# Fitting a nanobody to an acidic helix and its neighboring loops

How does a binder grip a surface where charged groups sit right beside greasy ones? This site on NADH-quinone oxidoreductase from Peptococcus combines acidic side chains, small hydrophobic patches and exposed backbone. Covering the greasy parts risks stripping water from polar groups, which then need new partners.

The target sequence: MTLDQQFGALTAVETPGVNPTYLCSRDDLVETVTALKAALTPLFLVDVTALEREEDLCGIYHFMNLNDYIIFRVVVPMAKDDLHLPTISDIYPAANEMEREVYDLFGIVYDNHPNLKRILCADDFEGHPLRKDYVSNTRD

The starting nanobody: EVQLVESGGGLVQAGGSLGLSCSASGLTLSTRNIGWYRQAPGKQREFVARITKSGSIKYADTVKGRFTISRDNAKNTVYLQMNSLKPEDTAVYYCSSFGSDRQLYWGQGTLVTVSS

A model of the two together, with the target as the first chain:
């Protein structure tokens, strides 16, 4: 039984040659991560990152089941004019700094994050350098 | 004390209908995501249906068109109406609840048996 059959918020995506991939809406993300952690104990959060696609931007979460070391990813699409995801830092403390990095580089705002400040760029730096529409500026 | 209680399970003939209820004490279900899951003997628990706090509904492909989830906020109860039942729908049915407290609660389950 695949994870999408066990966790109603997940939809399996065919990903030949890459880790098993599941789509999840942002409204279901926190519940799904909570349920995954409880059911697949111990479940390690490997990575929080993002990917800009043609029509949207995705939060990307890699998890590893430490019982078999299988990695799978959860992909959370959002509209480019509404870059918000709920934080998972209260479920996985390691997500705190990873979410700050994604905010810094892509501009995704993590709602209810305890300290959502830039970590790689200066606070007054304009834009988010990994966005496709980014224009590099020289600041005096 | 927080409790979720499923009710309405029983024995029904194939092609029949059955309505399940999930009631809560210590929780307000209207502000929570509520799911129905089922577990047949010797199988893993599988997703059946869910309704989010905003009213968004999703069904497993195996039950689409036959099952309906609904919420009655005044009674603090979520329902699963099951029509055109098949023997493969035989399972223990569980409700789940998740909300802003970030706590996932489960009921103890109600048995549904569909005889052929």
């Amino acid at each position: 039984m695949t994870l999408d059959q066990q966790f109603g918020a997940l939809t399996a995506v065919e990903t030949p040659g890459v880790n098993p991939t599941y789509l999840c809406s942002r409204d279901d993300l926190v519940e799904t991560v909570t349920a995954l952690k409880a059911a697949l104990t111990p479940l390690f959060l490997v990575d929080v990152t993002a990917l800009e696609r043609e029509e949207d931007l995705c939060g990307i979460y890699h998890f590893m089941n430490l019982n078999d070391y299988i990695i799978f990813r959860v992909v959370v699409p959002m509209a480019k004019d509404d870059l918000h995801l709920p934080t998972i830092s209260d479920i996985y403390p390691a997500a705190n700094e990873m979410e700050r990095e994604v905010y810094d580089l892509f501009g995704i705002v993590y709602d209810n994050h305890p300290n959502l400040k830039r970590i790689l760029c200066a606070d007054d730096f304009e834009g988010h350098p990994l966005r496709k529409d980014y224009v590099s500026n020289t600041r005096d | 004390e927080v409790q979720l209680v499923e009710s309405g399970g029983g024995l029904v003939q194939a092609g029949g209908s059955l309505g399940l209820s999930c009631s809560a004490s210590g929780l307000t279900l209207s502000t929570r995501n509520i799911g129905w899951y089922r577990q047949a003997p010797g199988k893993q628990r599988e997703f059946v249906a869910r309704i989010t706090k905003s009213g968004s509904i999703k069904y497993a492909d195996t039950v689409k068109g036959r099952f309906t989830i609904s919420r009655d906020n005044a009674k603090n109860t979520v329902y699963l109406q099951m029509n055109s039942l098949k023997p493969e729908d035989t399972a223990v049915y569980y409700c789940s609840s998740f909300g802003s407290d970030r706590q996932l609660y489960w009921g103890q389950g109600t048995l549904v048996t569909v005889s052929s």

All structures and outcomes here came from computer prediction, not from experiments. Residues are numbered sequentially along each chain, without an antibody numbering scheme.

In the starting model, the binder's Asn33, Arg50, Phe98 and Leu104 faced the target helix carrying Asp28 through Ala35, while Arg102 reached the target's Asp90. The binder's Gln44, Glu46, Phe47 and Lys58 met the target's N-terminal stretch. Each variant was built on and compared with the reference, the best design up to that point. Every swap was in the binder.

## 1. Opposite the helix

Asn33His + Ser96Asn + Phe98Tyr had a strongly negative predicted effect. In CDR1, Asn33 had hydrogen-bonded to the target's Glu31. In CDR3, Ser96 had grazed that same glutamate, and Phe98 had rested against the target's Val30, Glu31 and Thr34. The variant could not be placed reliably. All three replacements were larger and may have crowded the helix, but none could be singled out.

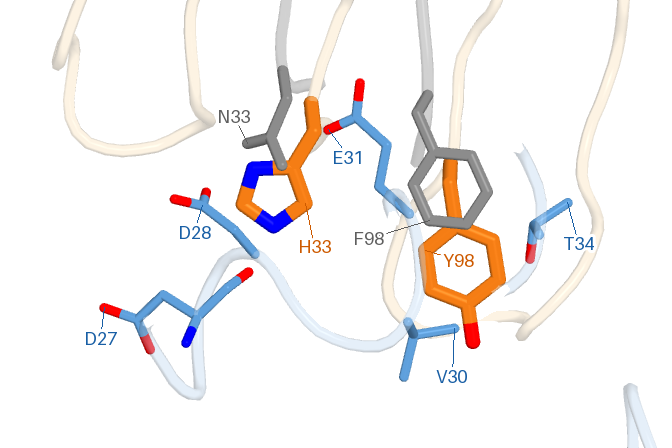
Phe98Tyr and Asn33His near the target's Asp28, Val30, Glu31 and Thr34, with old side chains in gray, new ones in orange and target residues in blue. Throughout, dashed lines are the polar contacts of just the one model drawn; the discussion ignores those that don't recur across predictions.

## 2. A hydroxyl in CDR3

With Phe98Tyr alone, predicted affinity fell sharply, and no dependable pose emerged. Tyrosine differs from phenylalanine only by a hydroxyl. Against the target's Val30, Glu31 and Thr34, that group may have lacked room or a hydrogen-bonding partner. This swap was enough to produce a loss like the first variant's.

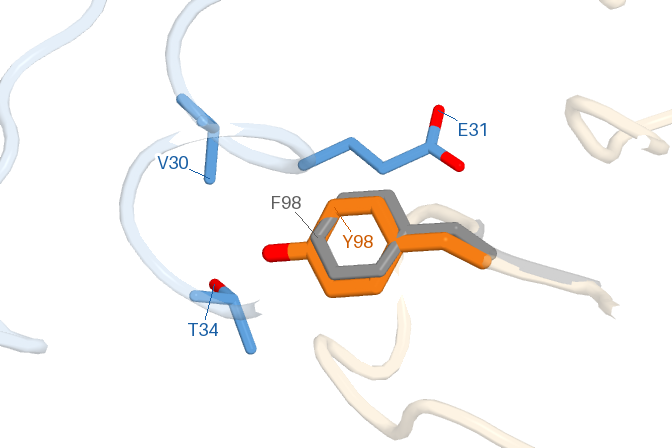
Phe98Tyr laid onto the reference pose beside the target's Val30, Glu31 and Thr34.

## 3. An aromatic in CDR1

Arg32Tyr was superior by the score and became the reference. Neither the arginine nor the tyrosine made lasting contact with the target, so direct interactions did not explain the gain. An effect on the shape of CDR1 was one possibility. In the new model, the binder's Lys58 added hydrogen bonds to the target's Leu10 backbone and Thr11.

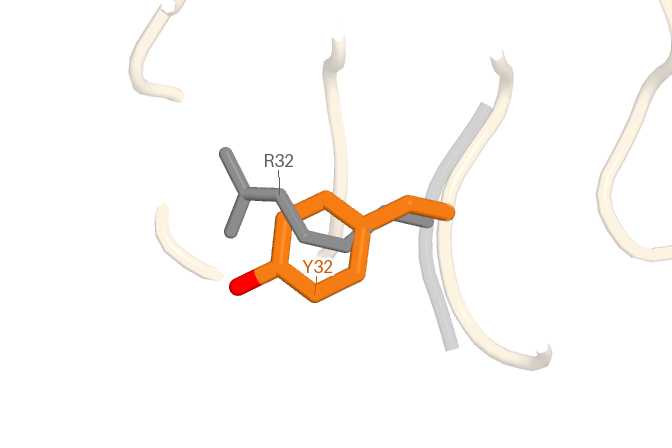
Arg32Tyr, with no target residue close enough to be drawn.

## 4. Moving positive charges

Predicted affinity dropped steeply for Asn33Arg + Lys58Ser + Phe98Lys, which had no trustworthy pose. Adding positive charge near the target's Glu31 might seem attractive, but it meant replacing Asn33's compact hydrogen-bonding amide and Phe98's ring. In CDR2, serine was probably too short to reach the target's Gly8, Leu10 and Thr11 as Lys58 had.

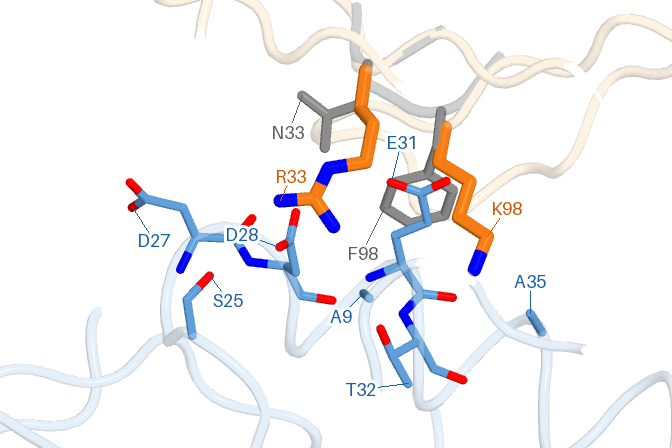
Phe98Lys and Asn33Arg laid onto the reference pose near the target's Asp27, Asp28, Glu31 and Ala35.

## 5. Lysines for arginines

Arg50Lys + Phe98Tyr + Arg102Lys was far inferior by the score. Arg50 in CDR2 had formed a salt bridge with the target's Asp28. Arg102 in CDR3 had paired with the target's Asp90, hydrogen-bonded to the Thr87 backbone and leaned on Val30. Lysine keeps the charge but lacks arginine's flat, branched tip. The pose became uncertain, though Phe98Tyr alone could have accounted for that.

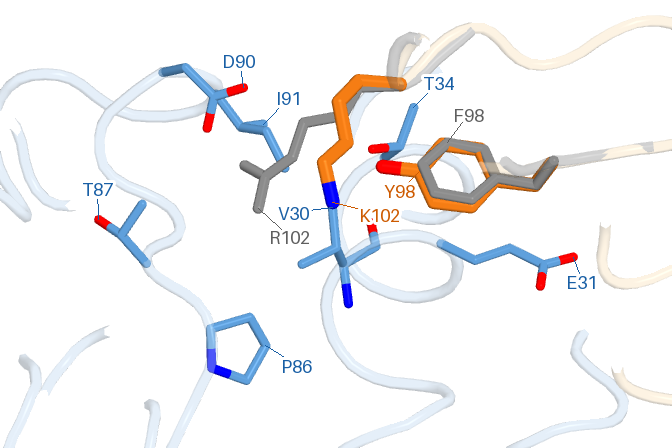
Arg102Lys and Phe98Tyr laid onto the reference pose near the target's Val30, Glu31, Thr87 and Asp90.

## 6. Polar groups in CDR2 and CDR3

The predicted effect of Lys58Thr + Phe98Tyr + Leu104Asn was heavily negative, and the complex was left unresolved. Leu104 in CDR3 had covered the target's Ala35, whose methyl group offers an amide no hydrogen bond. Threonine also lacked Lys58's reach toward the target's Gly8 loop. Either might have added to the cost of the tyrosine.

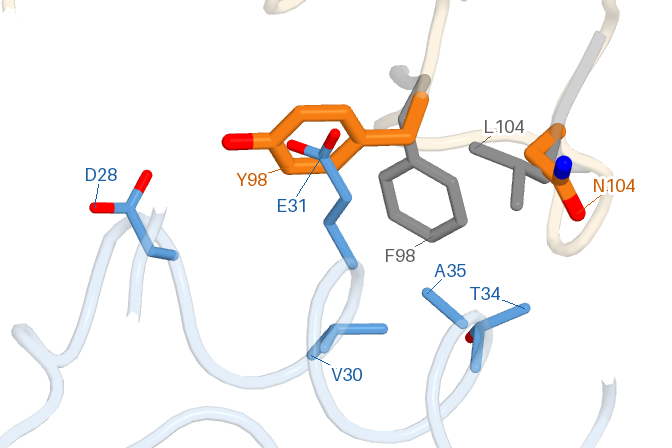
Phe98Tyr and Leu104Asn laid onto the reference pose near the target's Val30, Glu31, Thr34 and Ala35.

## 7. Serine, tyrosine and glutamine

Thr52Ser + Phe98Tyr + Arg102Gln lowered predicted affinity by a wide margin. Thr52 in CDR2 had only brushed the target's Asp28, whereas neutral glutamine could not reproduce Arg102's salt bridge to the target's Asp90. No convincing pose was found, and the tyrosine again obscured what the other swaps contributed.

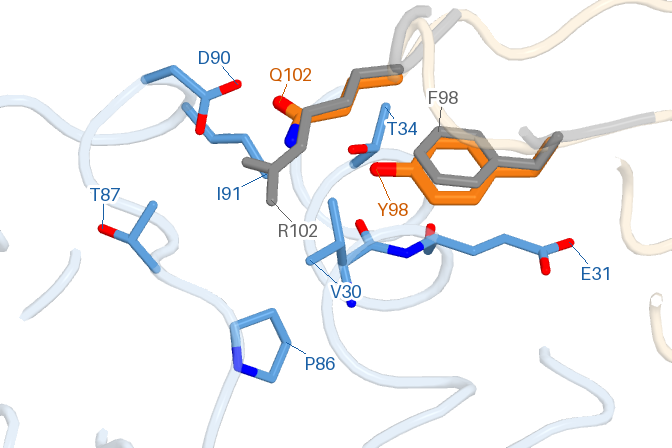
Arg102Gln and Phe98Tyr laid onto the reference pose near the target's Val30, Thr34, Thr87 and Asp90.

## 8. An aliphatic side chain at 98

Phe98Leu scored far below the reference, with no reliable placement on the target. Leucine is hydrophobic, but it is smaller than phenylalanine and not flat. Taken with the tyrosine result, this suggested that the target's Val30, Glu31 and Thr34 selected for the shape of a plain phenyl ring.

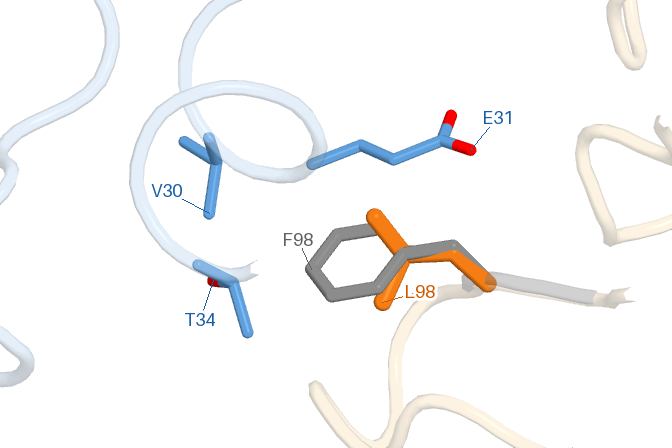
Phe98Leu laid onto the reference pose beside the target's Val30, Glu31 and Thr34.

## 9. An isomer at 104

For Leu104Ile, the predicted effect was strongly negative, and the pose could no longer be trusted. Isoleucine has the same atoms as leucine but branches closer to the backbone. That may have spoiled the fit against the target's Ala35 or disturbed CDR3, although so modest a contact did not readily explain so large a loss.

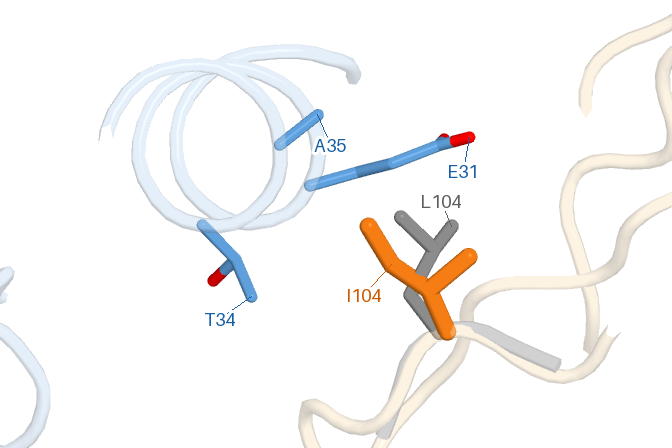
Leu104Ile near the target's Glu31, Thr34 and Ala35.

## 10. Beside the contact residues

Predicted affinity rose with Ile34Thr + Ser100Lys + Gln103Thr, and all three joined Tyr32 in the reference. Position 34 in CDR1 and positions 100 and 103 in CDR3 had no persistent contact with the target before or after. Elsewhere, the binder's Arg50 now lay against the target's Gly8 and Ala9, and its salt bridging extended from Asp28 to Glu31, while Lys58 no longer bonded to the target's Thr11. The swaps may have subtly reseated the binder, but no single one could take the credit.

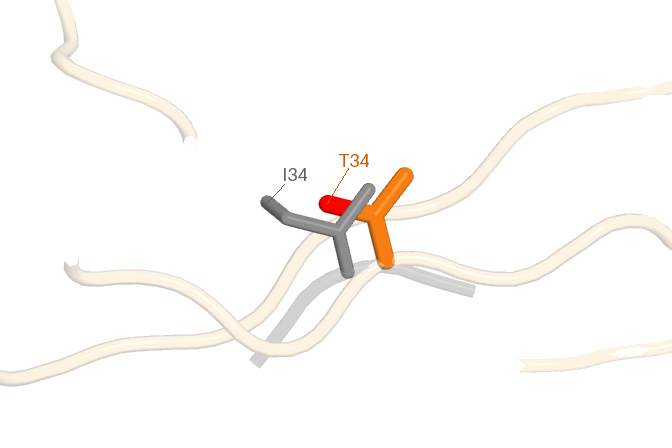
Ile34Thr, with no target residue close enough to be drawn.

## 11. Alanine and two aromatics

Asn33Ala + Phe98Tyr + Arg102Trp was markedly inferior by the score and yielded no clear pose. Alanine could not make Asn33's hydrogen bond to the target's Glu31, and tryptophan put a bulky neutral ring where Arg102 had paired with the target's Asp90. Both were plausible costs, but neither was separable from Phe98Tyr.

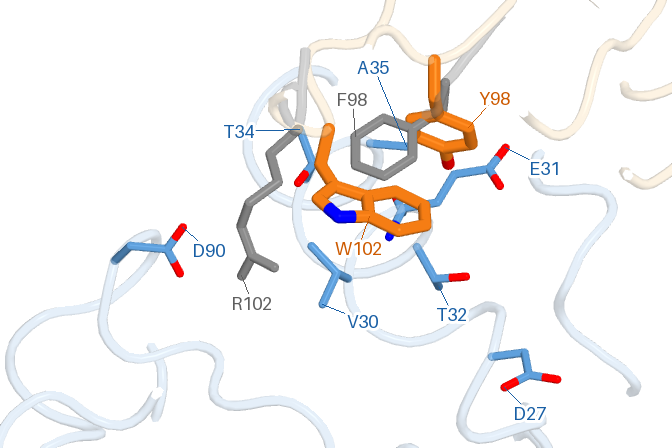
Arg102Trp and Phe98Tyr laid onto the reference pose near the target's Val30, Glu31, Thr34 and Asp90.

## 12. A ring in CDR2

Arg50Phe sent predicted affinity sharply down. The arginine had bridged the target's Asp28 and Glu31 while lying along Gly8 and Ala9. A phenyl ring might cover those small residues, but it would leave the carboxylates without their positive partner. That may be why the variant found no settled position.

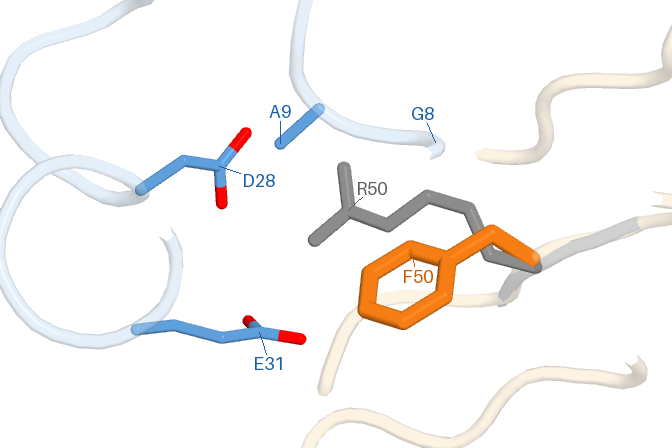
Arg50Phe laid onto the reference pose near the target's Gly8, Ala9, Asp28 and Glu31.

## 13. An amine at 50

Arg50Lys, this time alone, had a large negative predicted effect. The lysine still formed salt bridges with the target's Asp28 and Glu31, but the packing against Gly8 and Ala9 disappeared. Charge alone therefore seemed insufficient. Arginine probably suited this position because it combined charge with a broad surface, while phenylalanine and lysine each offered only one of those.

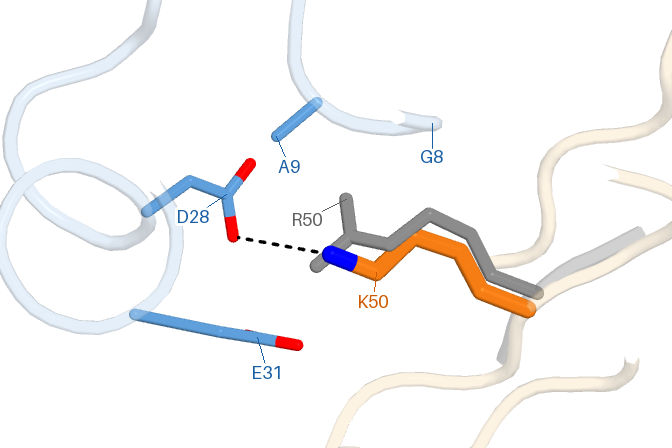
Arg50Lys near the target's Gly8, Ala9, Asp28 and Glu31.

## 14. An amide at 58

By the score, Lys58Gln was much inferior, and its placement was uncertain. The lysine had rested on the target's Gly8 and hydrogen-bonded to the backbone of Gly8 and Leu10. Glutamine can donate hydrogen bonds too, but it is shorter and uncharged, and may have held those backbone carbonyls less well.

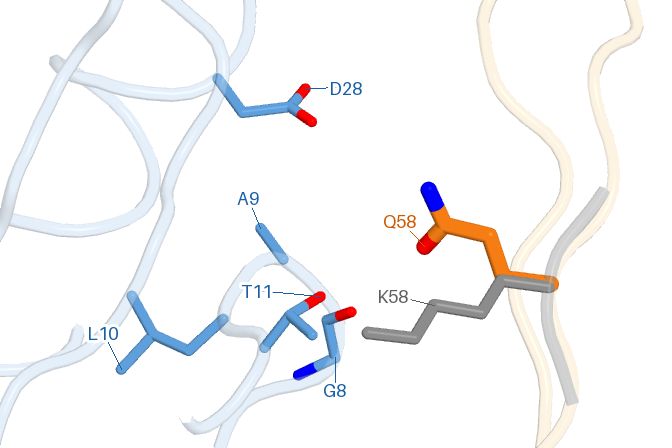
Lys58Gln laid onto the reference pose near the target's Gly8, Ala9, Leu10 and Thr11.

## 15. Beta-branched side chains

Predicted affinity fell a long way with Lys58Thr + Phe98Ile + Arg102Val. The binder adopted a different pose, giving up these positions' contacts with the target's Gly8 loop, helix and Asp90. Thr58 now hydrogen-bonded to the target's Glu97, and Ile98 touched the target's Asp47 and His62. Val102 sat against the target's Leu51 and Ile60, with backbone hydrogen bonds to His62 and Arg73. These new contacts apparently did not compensate for the original fit.

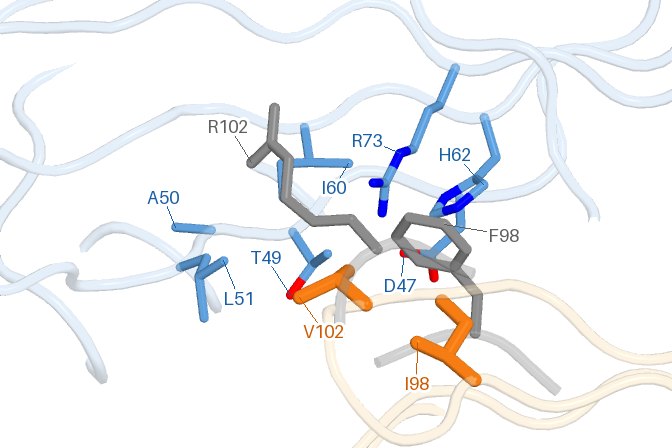
Arg102Val and Phe98Ile, with the old binder laid onto the new pose, near the target's Asp47, Leu51, Ile60, His62 and Arg73.

## 16. A hydrocarbon at 58

Lys58Leu had a severely negative predicted effect and gave no credible pose. Leucine might have touched the target's Gly8, but its side chain cannot hydrogen-bond to the Gly8 and Leu10 backbone. Together with the glutamine result, this pointed to a need for a long, positively charged donor.

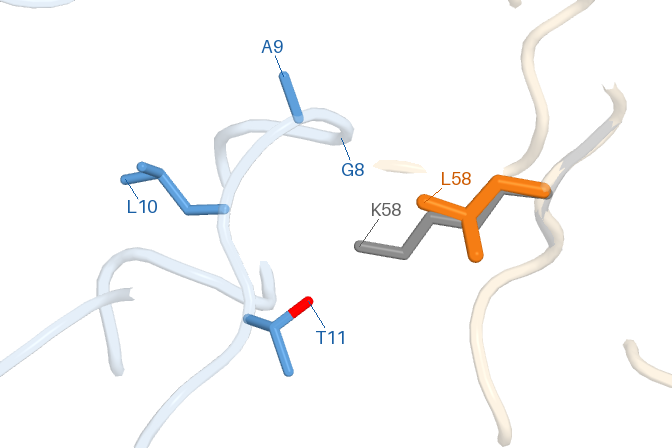
Lys58Leu laid onto the reference pose near the target's Gly8, Ala9, Leu10 and Thr11.

## What this target wants

The best design was variant 10, carrying Arg32Tyr + Ile34Thr + Ser100Lys + Gln103Thr. It scored far above the starting nanobody and had a confidently predicted interface.

Its sequence: EVQLVESGGGLVQAGGSLGLSCSASGLTLSTYNTGWYRQAPGKQREFVARITKSGSIKYADTVKGRFTISRDNAKNTVYLQMNSLKPEDTAVYYCSSFGKDRTLYWGQGTLVTVSS

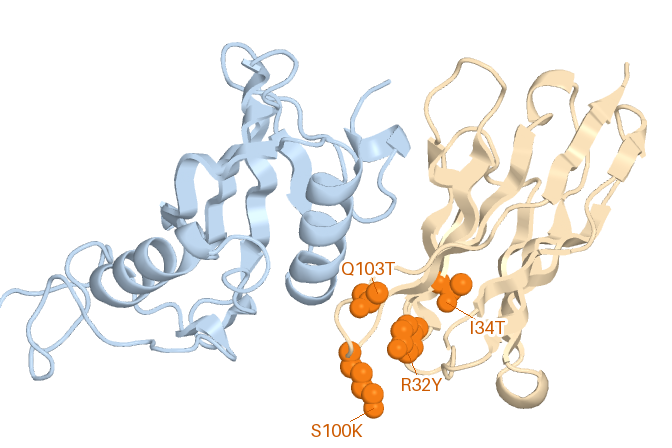
The whole final complex, with the target in pale blue, the binder in pale orange and side chains that differ from the start as orange spheres.

The predictions favored keeping the contact residues and varying their neighbors. Single swaps supported a plain phenyl ring at binder position 98 against the target's Val30, Glu31 and Thr34, and leucine at 104 over the target's Ala35. They also supported arginine at 50, pairing with the target's Asp28 and Glu31 while covering Gly8 and Ala9, and lysine at 58 for the target's Gly8 and Leu10 backbone.

The binder's Asn33 and Arg102 supplied partners for the target's Glu31 and Asp90, though neither was changed alone. The framework contacts went untested: Gln44 and Glu46 against the target's Met1, and Phe47 against Gly8 with a backbone hydrogen bond to Gln5.

The predictions argued against removing charge at 50 or 58, and against assuming that a similar side chain would do. Tyrosine for phenylalanine, isoleucine for leucine and lysine for arginine each carried a large predicted cost. The computed gains came from CDR positions that made no lasting contact with the target.